Student: The target is a COG3650 family protein from Novosphingobium: MPGDAADHRPWNGITAQETVHFMGTEPFWNGTVGPRGLTYATPGDEKGETAPVTRFAGRGGVSFSGVLSDKPTTLVVTPGECSDGMSDARYPFIVTLRIGETTLKGCGWTDREPRSRTGG

The starting nanobody, numbered sequentially, is: QVQLQESGGGLVQPGGSLRLSCTASESILSIGLMGWYRQISGKERELVARIRLFIPLGDYSDSVKGRFTITRDNTKNTVYLQMNSLKRGDTAVYYCNAVRKKSGVKYEIWGQGTQVTVSS

A model of the two together, with the target as the first chain:
Amino acid sequence: MPGDAADHRPWNGITAQETVHFMGTEPFWNGTVGPRGLTYATPGDEKGETAPVTRFAGRGGVSFSGVLSDKPTTLVVTPGECSDGMSDARYPFIVTLRIGETTLKGCGWTDREPRSRTGG
Amino acid sequence: QVQLQESGGGLVQPGGSLRLSCTASESILSIGLMGWYRQISGKERELVARIRLFIPLGDYSDSVKGRFTITRDNTKNTVYLQMNSLKRGDTAVYYCNAVRKKSGVKYEIWGQGTQVTVSS
């Protein structure tokens, strides 16, 4: 029986209108991504750099592609329990940020899917 | 090894204000958590306020919310605790605390403490 199509619906855990907050601790970095672009910041550059991005929703998460500091940049957000390794906070998303040849791993959350807070 | 130096304690009347300072011997951009604990005589050390340097948000105990404010100055490697509307129950030794992460390992550092006395 030809003609059975797989369901290709994109993952909907984070809508196109939502802002994802993210951070990492090795090294320290943080930012946001959403309809107003991606902002990447560090404690030494708190205003950071902001770039427009194109959002792609896959089956297991979302990605955002753009350019930071003239380098190809991709942020990937997937569901999963994530720890910052410094506090007892838990985060609902795992993030991977690639800027050129540099890959940074961290955690993410949204207003609908916040961090859980136990002392942190 | 990071060392922490507190200052700003002293004697103050109820309703008064003090500002505590904690200066780190290294850049605080490499230190992920900094804050203040206090030990009221006869009690265990308790969190007062803490700031996460990888997400610049402060945490406060319920007993000090609205009266105390934690801030940082990265250029001076210093974290401040502004204490307003002081009460006799705020009398304690106040300790600066820092948590750093190096090669995946968490290290906790304490200052030597500074006395705050609220008395008329």

Tutor: The structures are computed rather than measured, so every effect on binding is a prediction.

Student: The first step is Arg50→Val in the binder's CDR2, where the arginine has no lasting target contact. What happens?

Tutor: Predicted affinity rises, and this becomes the parent sequence. Val50 rests against target Thr118, while binder Arg52 gains a hydrogen bond to Thr118 and binder Asp59 reaches target Arg117. Removing a bulky, charged neighbor may let them settle.

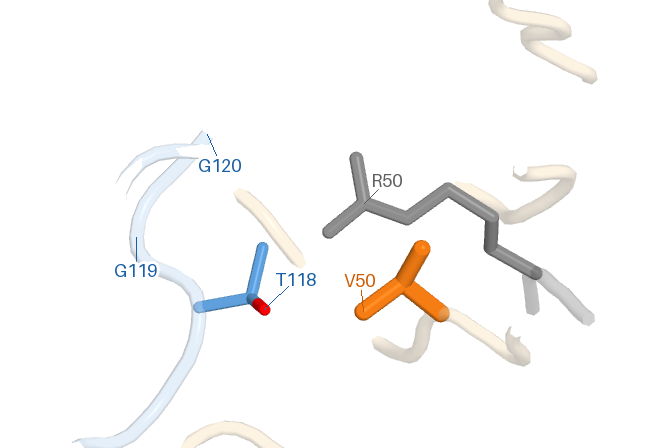
Arg50→Val beside target Thr118, with the old side chain gray, the new one orange and target residues blue. These views use one predicted model apiece and draw its polar contacts as dashes; some don't hold up in repeat predictions, and the text doesn't count them.

Student: What about Phe54→Gln and Asp59→Leu in CDR2, with Val99→Tyr and Lys101→Asn in CDR3? On the target, Phe54 lies against Met23, Thr25 and Phe28, Asp59 pairs with Arg115, Val99 touches Met86, and Lys101 pairs with Glu26.

Tutor: This is a far poorer predicted binder, so the parent stays. No reliable binding arrangement emerges. Losing aromatic packing and salt bridges together could explain it, but no single change can be blamed.

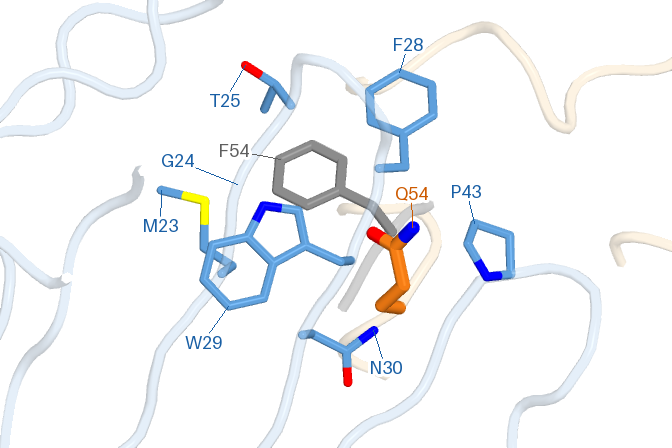
Phe54→Gln, overlaid on the parent's pose, near target Met23, Thr25 and Phe28.

Student: And Lys102→Arg, at a CDR3 position with no consistent contact?

Tutor: Predicted affinity holds steady, and the lysine stays. Arginine only grazes target Glu26, apparently too lightly to matter.

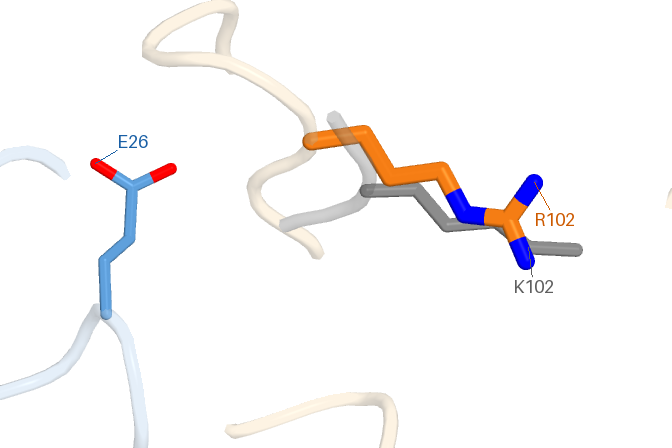
Lys102→Arg near target Glu26.

Student: CDR2's Arg52 forms a salt bridge with target Asp84 and hydrogen bonds with Tyr91 and Thr118, but sits near the target's positive Arg115. What does Arg52→Glu do?

Tutor: It is predicted to weaken binding and is dropped. Glutamate pairs with target Arg115 and Arg117, but now faces negative Asp84 and loses those hydrogen bonds. With both charges lining this site, reversal probably trades one repulsion for another.

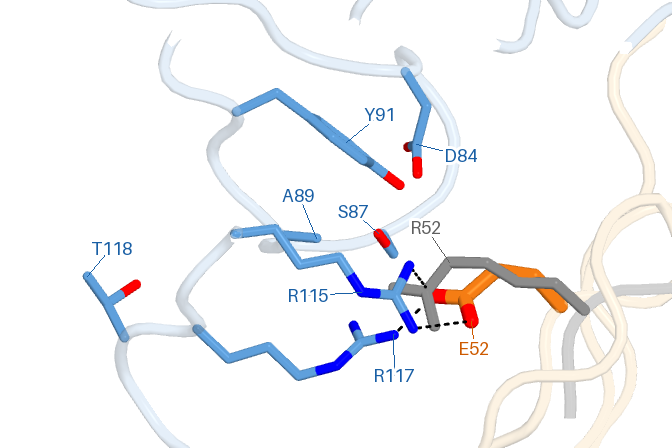
Arg52→Glu among target Asp84, Tyr91, Arg115 and Arg117.

Student: In CDR3, Gly104 makes a backbone hydrogen bond to target Glu26. How does Gly104→Asp fare?

Tutor: About as well as the parent in the predictions, so it is not kept. Aspartate puts a like charge near Glu26, and binder Lys101 loses its packing there. The contacts don't explain why this is tolerated.

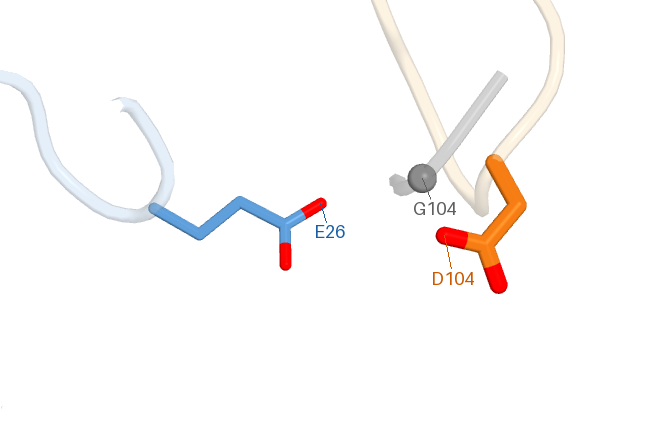
Gly104→Asp beside target Glu26.

Student: And Gly104→Ala, at that same backbone contact?

Tutor: The modelled interface is no better or worse, and glycine remains. Alanine merely brushes target Glu26, suggesting that this hydrogen bond is dispensable.

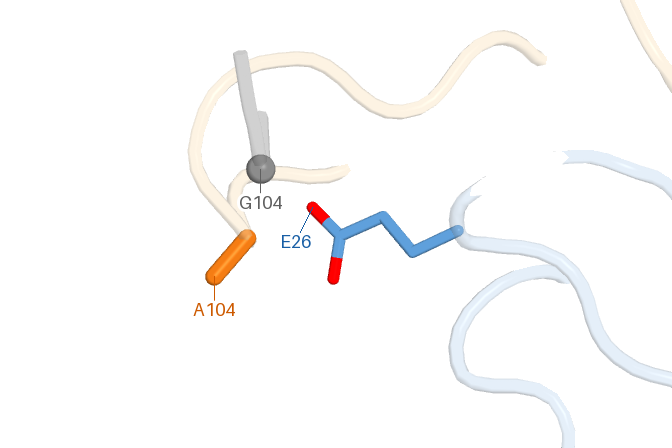
Gly104→Ala beside target Glu26.

Student: CDR2's Gly58 only skims target Arg115. What comes of Gly58→Gln?

Tutor: Predicted affinity is essentially unchanged, as is the parent. Glutamine finds no stable partner, and binder Asn74 loses its hydrogen bond to target Glu46 at no evident cost.

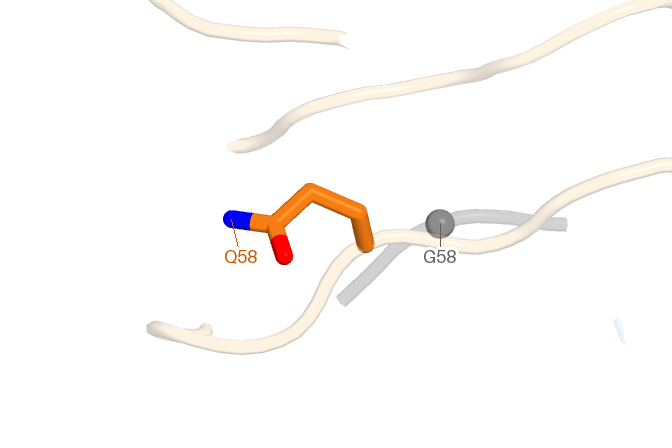
Gly58→Gln, with no target residue close enough to be drawn.

Student: What about Arg52→Tyr, replacing the arginine that bonds to target Asp84, Tyr91 and Thr118?

Tutor: The modelled interface improves greatly, making this the parent sequence. Tyrosine lies against target Met23 and Asp84 and hydrogen-bonds to Asp84, Ser87, Tyr91 and Arg115. Binder Leu33 and Leu47 also reach target Ser87 and Arg117, respectively. A neutral ring with a hydroxyl probably suits this site because it can engage both charges without repelling either.

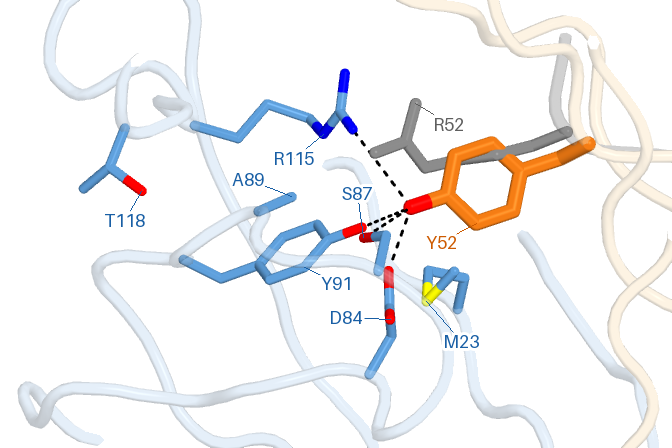
Arg52→Tyr among target Met23, Asp84, Ser87, Tyr91 and Arg115.

Student: Now take Phe54→Gln, Val99→Tyr, Lys101→Leu and Gly104→His together. Phe54 covers target Met23, Thr25 and Phe28, Val99 and Lys101 touch Met86, Lys101 hydrogen-bonds to Thr25, and Gly104 to Glu26.

Tutor: Predicted affinity falls sharply, and the set is discarded. The binder shifts position. Gln54 retains only target Phe28, Tyr99 scarcely reaches Met86, Leu101 rests on Glu26, and His104 has no regular partner. Poorer hydrophobic packing is a plausible cause, though the changes cannot be separated.

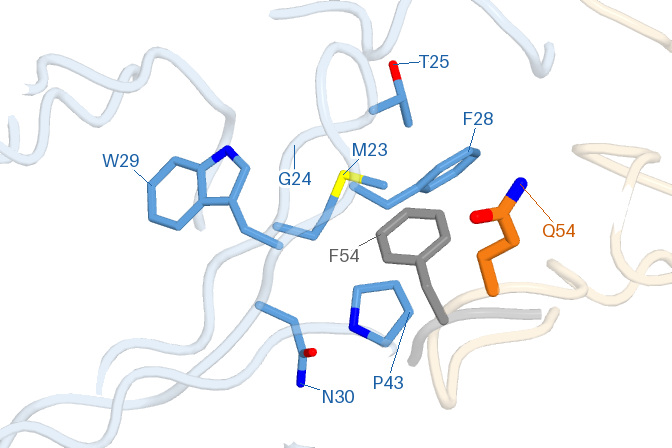
Phe54→Gln near target Met23, Thr25 and Phe28.

Student: What of Phe54→Ile alone? Besides its ring contacts, Phe54 has a backbone hydrogen bond to target Asn30.

Tutor: It is predicted to weaken binding greatly, so phenylalanine stays. Isoleucine touches target Phe28 and Pro43 but gives up Met23, Thr25 and the Asn30 bond. Being hydrophobic is apparently not enough here.

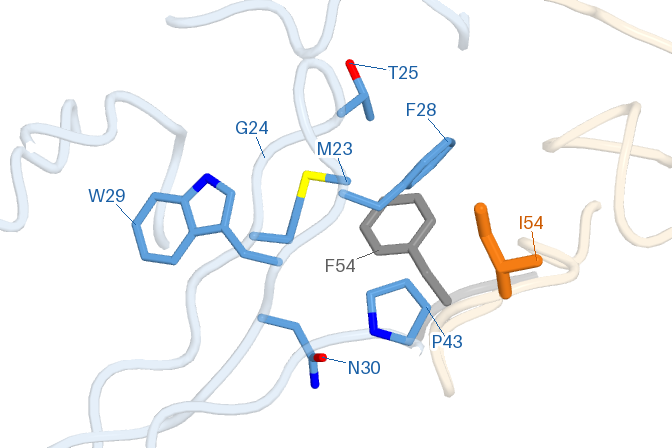
Phe54→Ile near target Met23, Thr25, Phe28, Asn30 and Pro43.

Student: CDR3's Ser103 bonds to target Glu26 through its backbone. Does Ser103→Thr matter?

Tutor: Predicted affinity stays level, and serine is retained. Threonine makes the same bond, which needs no particular side chain.

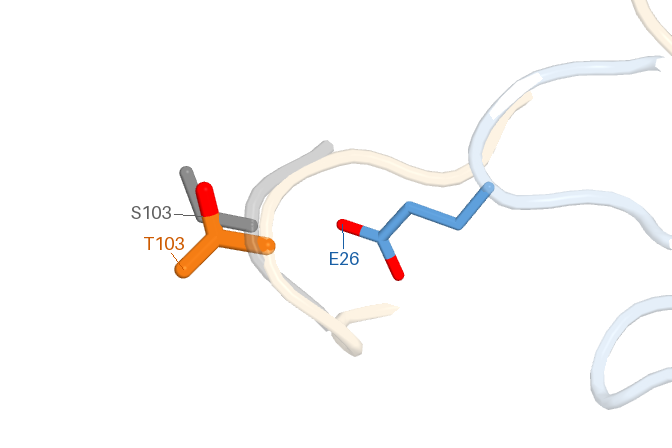
Ser103→Thr beside target Glu26.

Student: Consider Val50→Arg, Phe54→Leu, Lys101→Leu and Ser103→Arg. Val50 now has no firm contact. Phe54 covers target Met23, Thr25 and Phe28, Lys101 meets Thr25 and Met86, and Ser103 bonds to Glu26.

Tutor: The combination is a better predicted binder and becomes the parent sequence. The restored Arg50 forms a salt bridge with target Asp88, despite the target's nearby Arg115 and Arg117. Leu54 sits against target Phe28 and Pro43, Leu101 spans Thr25, Glu26 and Met86, and Arg103 keeps the backbone bond. Binder Ile55, Pro56 and Leu57 gain target Phe28, Asn30 and Met23, respectively. Arg50 may fit better now that position 52 is neutral, but no change can be credited alone.

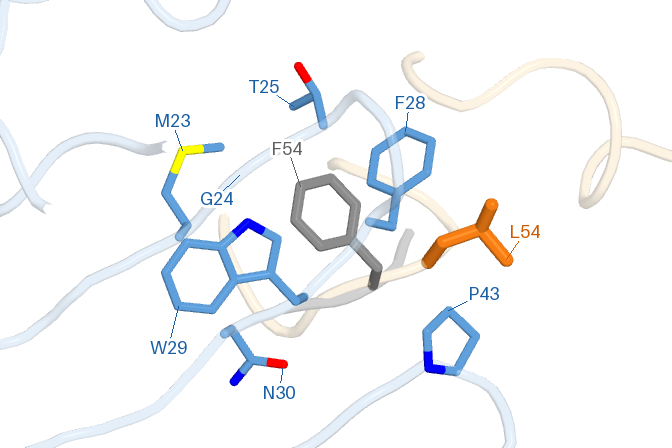
Phe54→Leu near target Met23, Thr25, Phe28 and Pro43.

Student: Gly104 still has its backbone bond to target Glu26. What does Gly104→Ser give?

Tutor: A comparable predicted binder, which is not adopted. Serine keeps that bond and adds one from its side chain, perhaps too exposed to water to help.

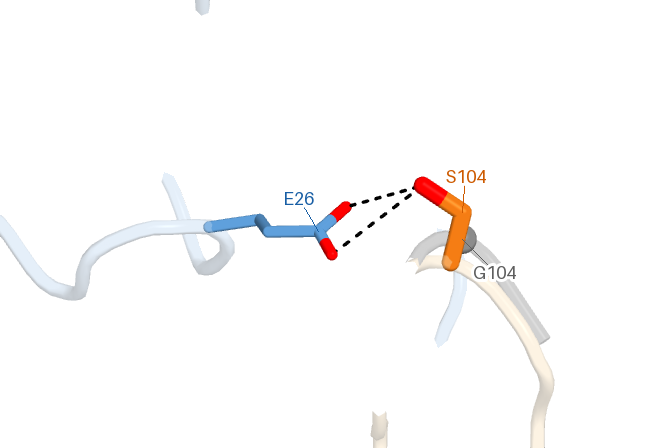
Gly104→Ser beside target Glu26.

Student: And Leu54→Ile, where leucine contacts target Phe28 and Pro43?

Tutor: The modelled interface deteriorates, so leucine stays. Isoleucine touches the same residues, so the contacts don't explain it. Since it also fares worse than phenylalanine, branching next to the backbone may fit this loop poorly.

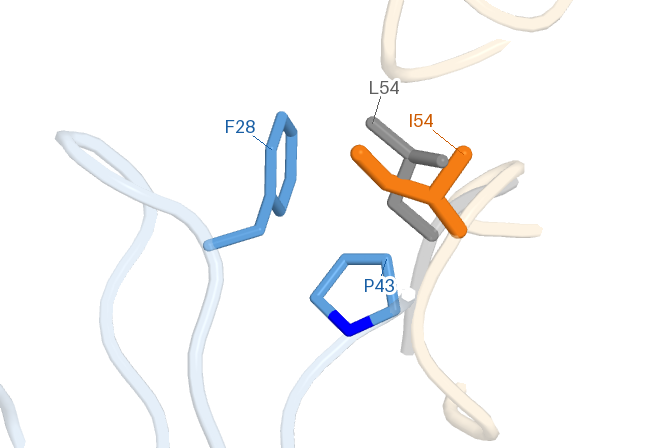
Leu54→Ile beside target Phe28 and Pro43.

Student: CDR2's Ile55 nestles against target Met23, Phe28, Trp29 and Asn30. What about Ile55→Val?

Tutor: Predicted affinity hardly moves, and isoleucine is kept. Valine loses only Met23, which binder Tyr52 now touches, possibly compensating.

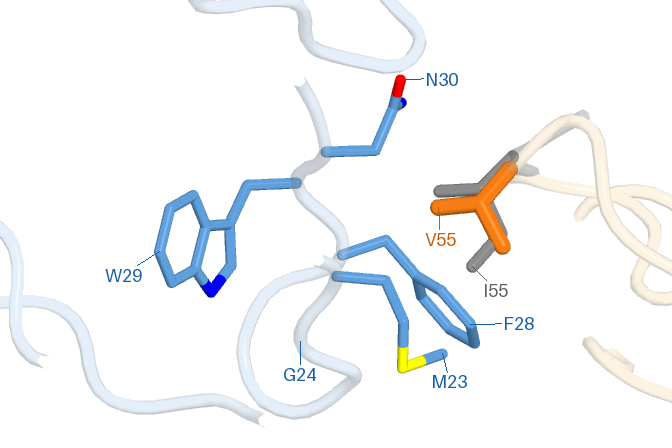
Ile55→Val near target Met23, Phe28, Trp29 and Asn30.

Student: How about Leu33→Ile in CDR1, with Arg50→Tyr, Gly58→Asp and Val99→Ile? Leu33 touches target Met86 and Ser87, Arg50 pairs with Asp88, Gly58's backbone bonds to Arg115, and Val99 meets Met86.

Tutor: Predicted affinity falls, and the parent stands. Ile33, Asp58 and Ile99 preserve the old contacts, but Tyr50 leans on target Ser87 without the Asp88 salt bridge, and binder Asp59 switches from target Arg115 to Arg117. Those altered pairings may be responsible, though neither is isolated.

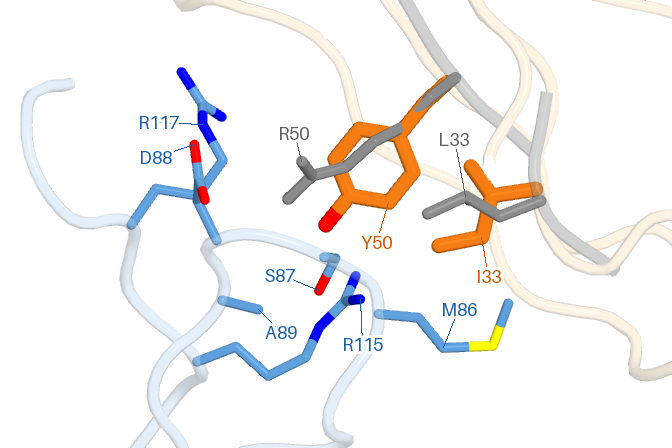
Arg50→Tyr and Leu33→Ile near target Met86, Ser87, Asp88, Arg115 and Arg117.

Student: Which design is best overall?

Tutor: The one carrying Arg52→Tyr, Phe54→Leu, Lys101→Leu and Ser103→Arg, with Arg50 as it began. It is a far better predicted binder than the start, with a confidently modelled interface: QVQLQESGGGLVQPGGSLRLSCTASESILSIGLMGWYRQISGKERELVARIYLLIPLGDYSDSVKGRFTITRDNTKNTVYLQMNSLKRGDTAVYYCNAVRLKRGVKYEIWGQGTQVTVSS

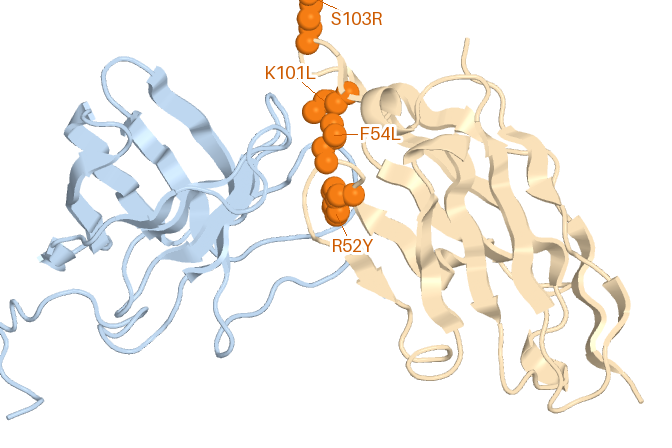
The final complex, with the target pale blue, the binder pale orange and side chains that differ from the start as orange spheres.

Student: So what does this target want from a binder?

Tutor: The predictions most clearly favor tyrosine at binder position 52, a neutral hydrogen-bonding ring amid target Asp84, Ser87, Tyr91 and Arg115, over either charge tried.

They also favor a hydrophobic CDR2 over the target patch around Met23, Phe28 and Pro43: phenylalanine or, in the final combination, leucine at 54, isoleucine or valine at 55, and leucine at 57. Binder Leu33, Val99 and Leu101 cover target Met86. Binder Asp59 pairs with target Arg115 and Arg50 with Asp88, although the value of Arg50 seems to depend on its neighbors.

The predictions argue against isoleucine at 54, and glutamine there appears only in much poorer combinations. Single changes at 58 and 102 to 104 make little difference, even when they add a hydrogen bond.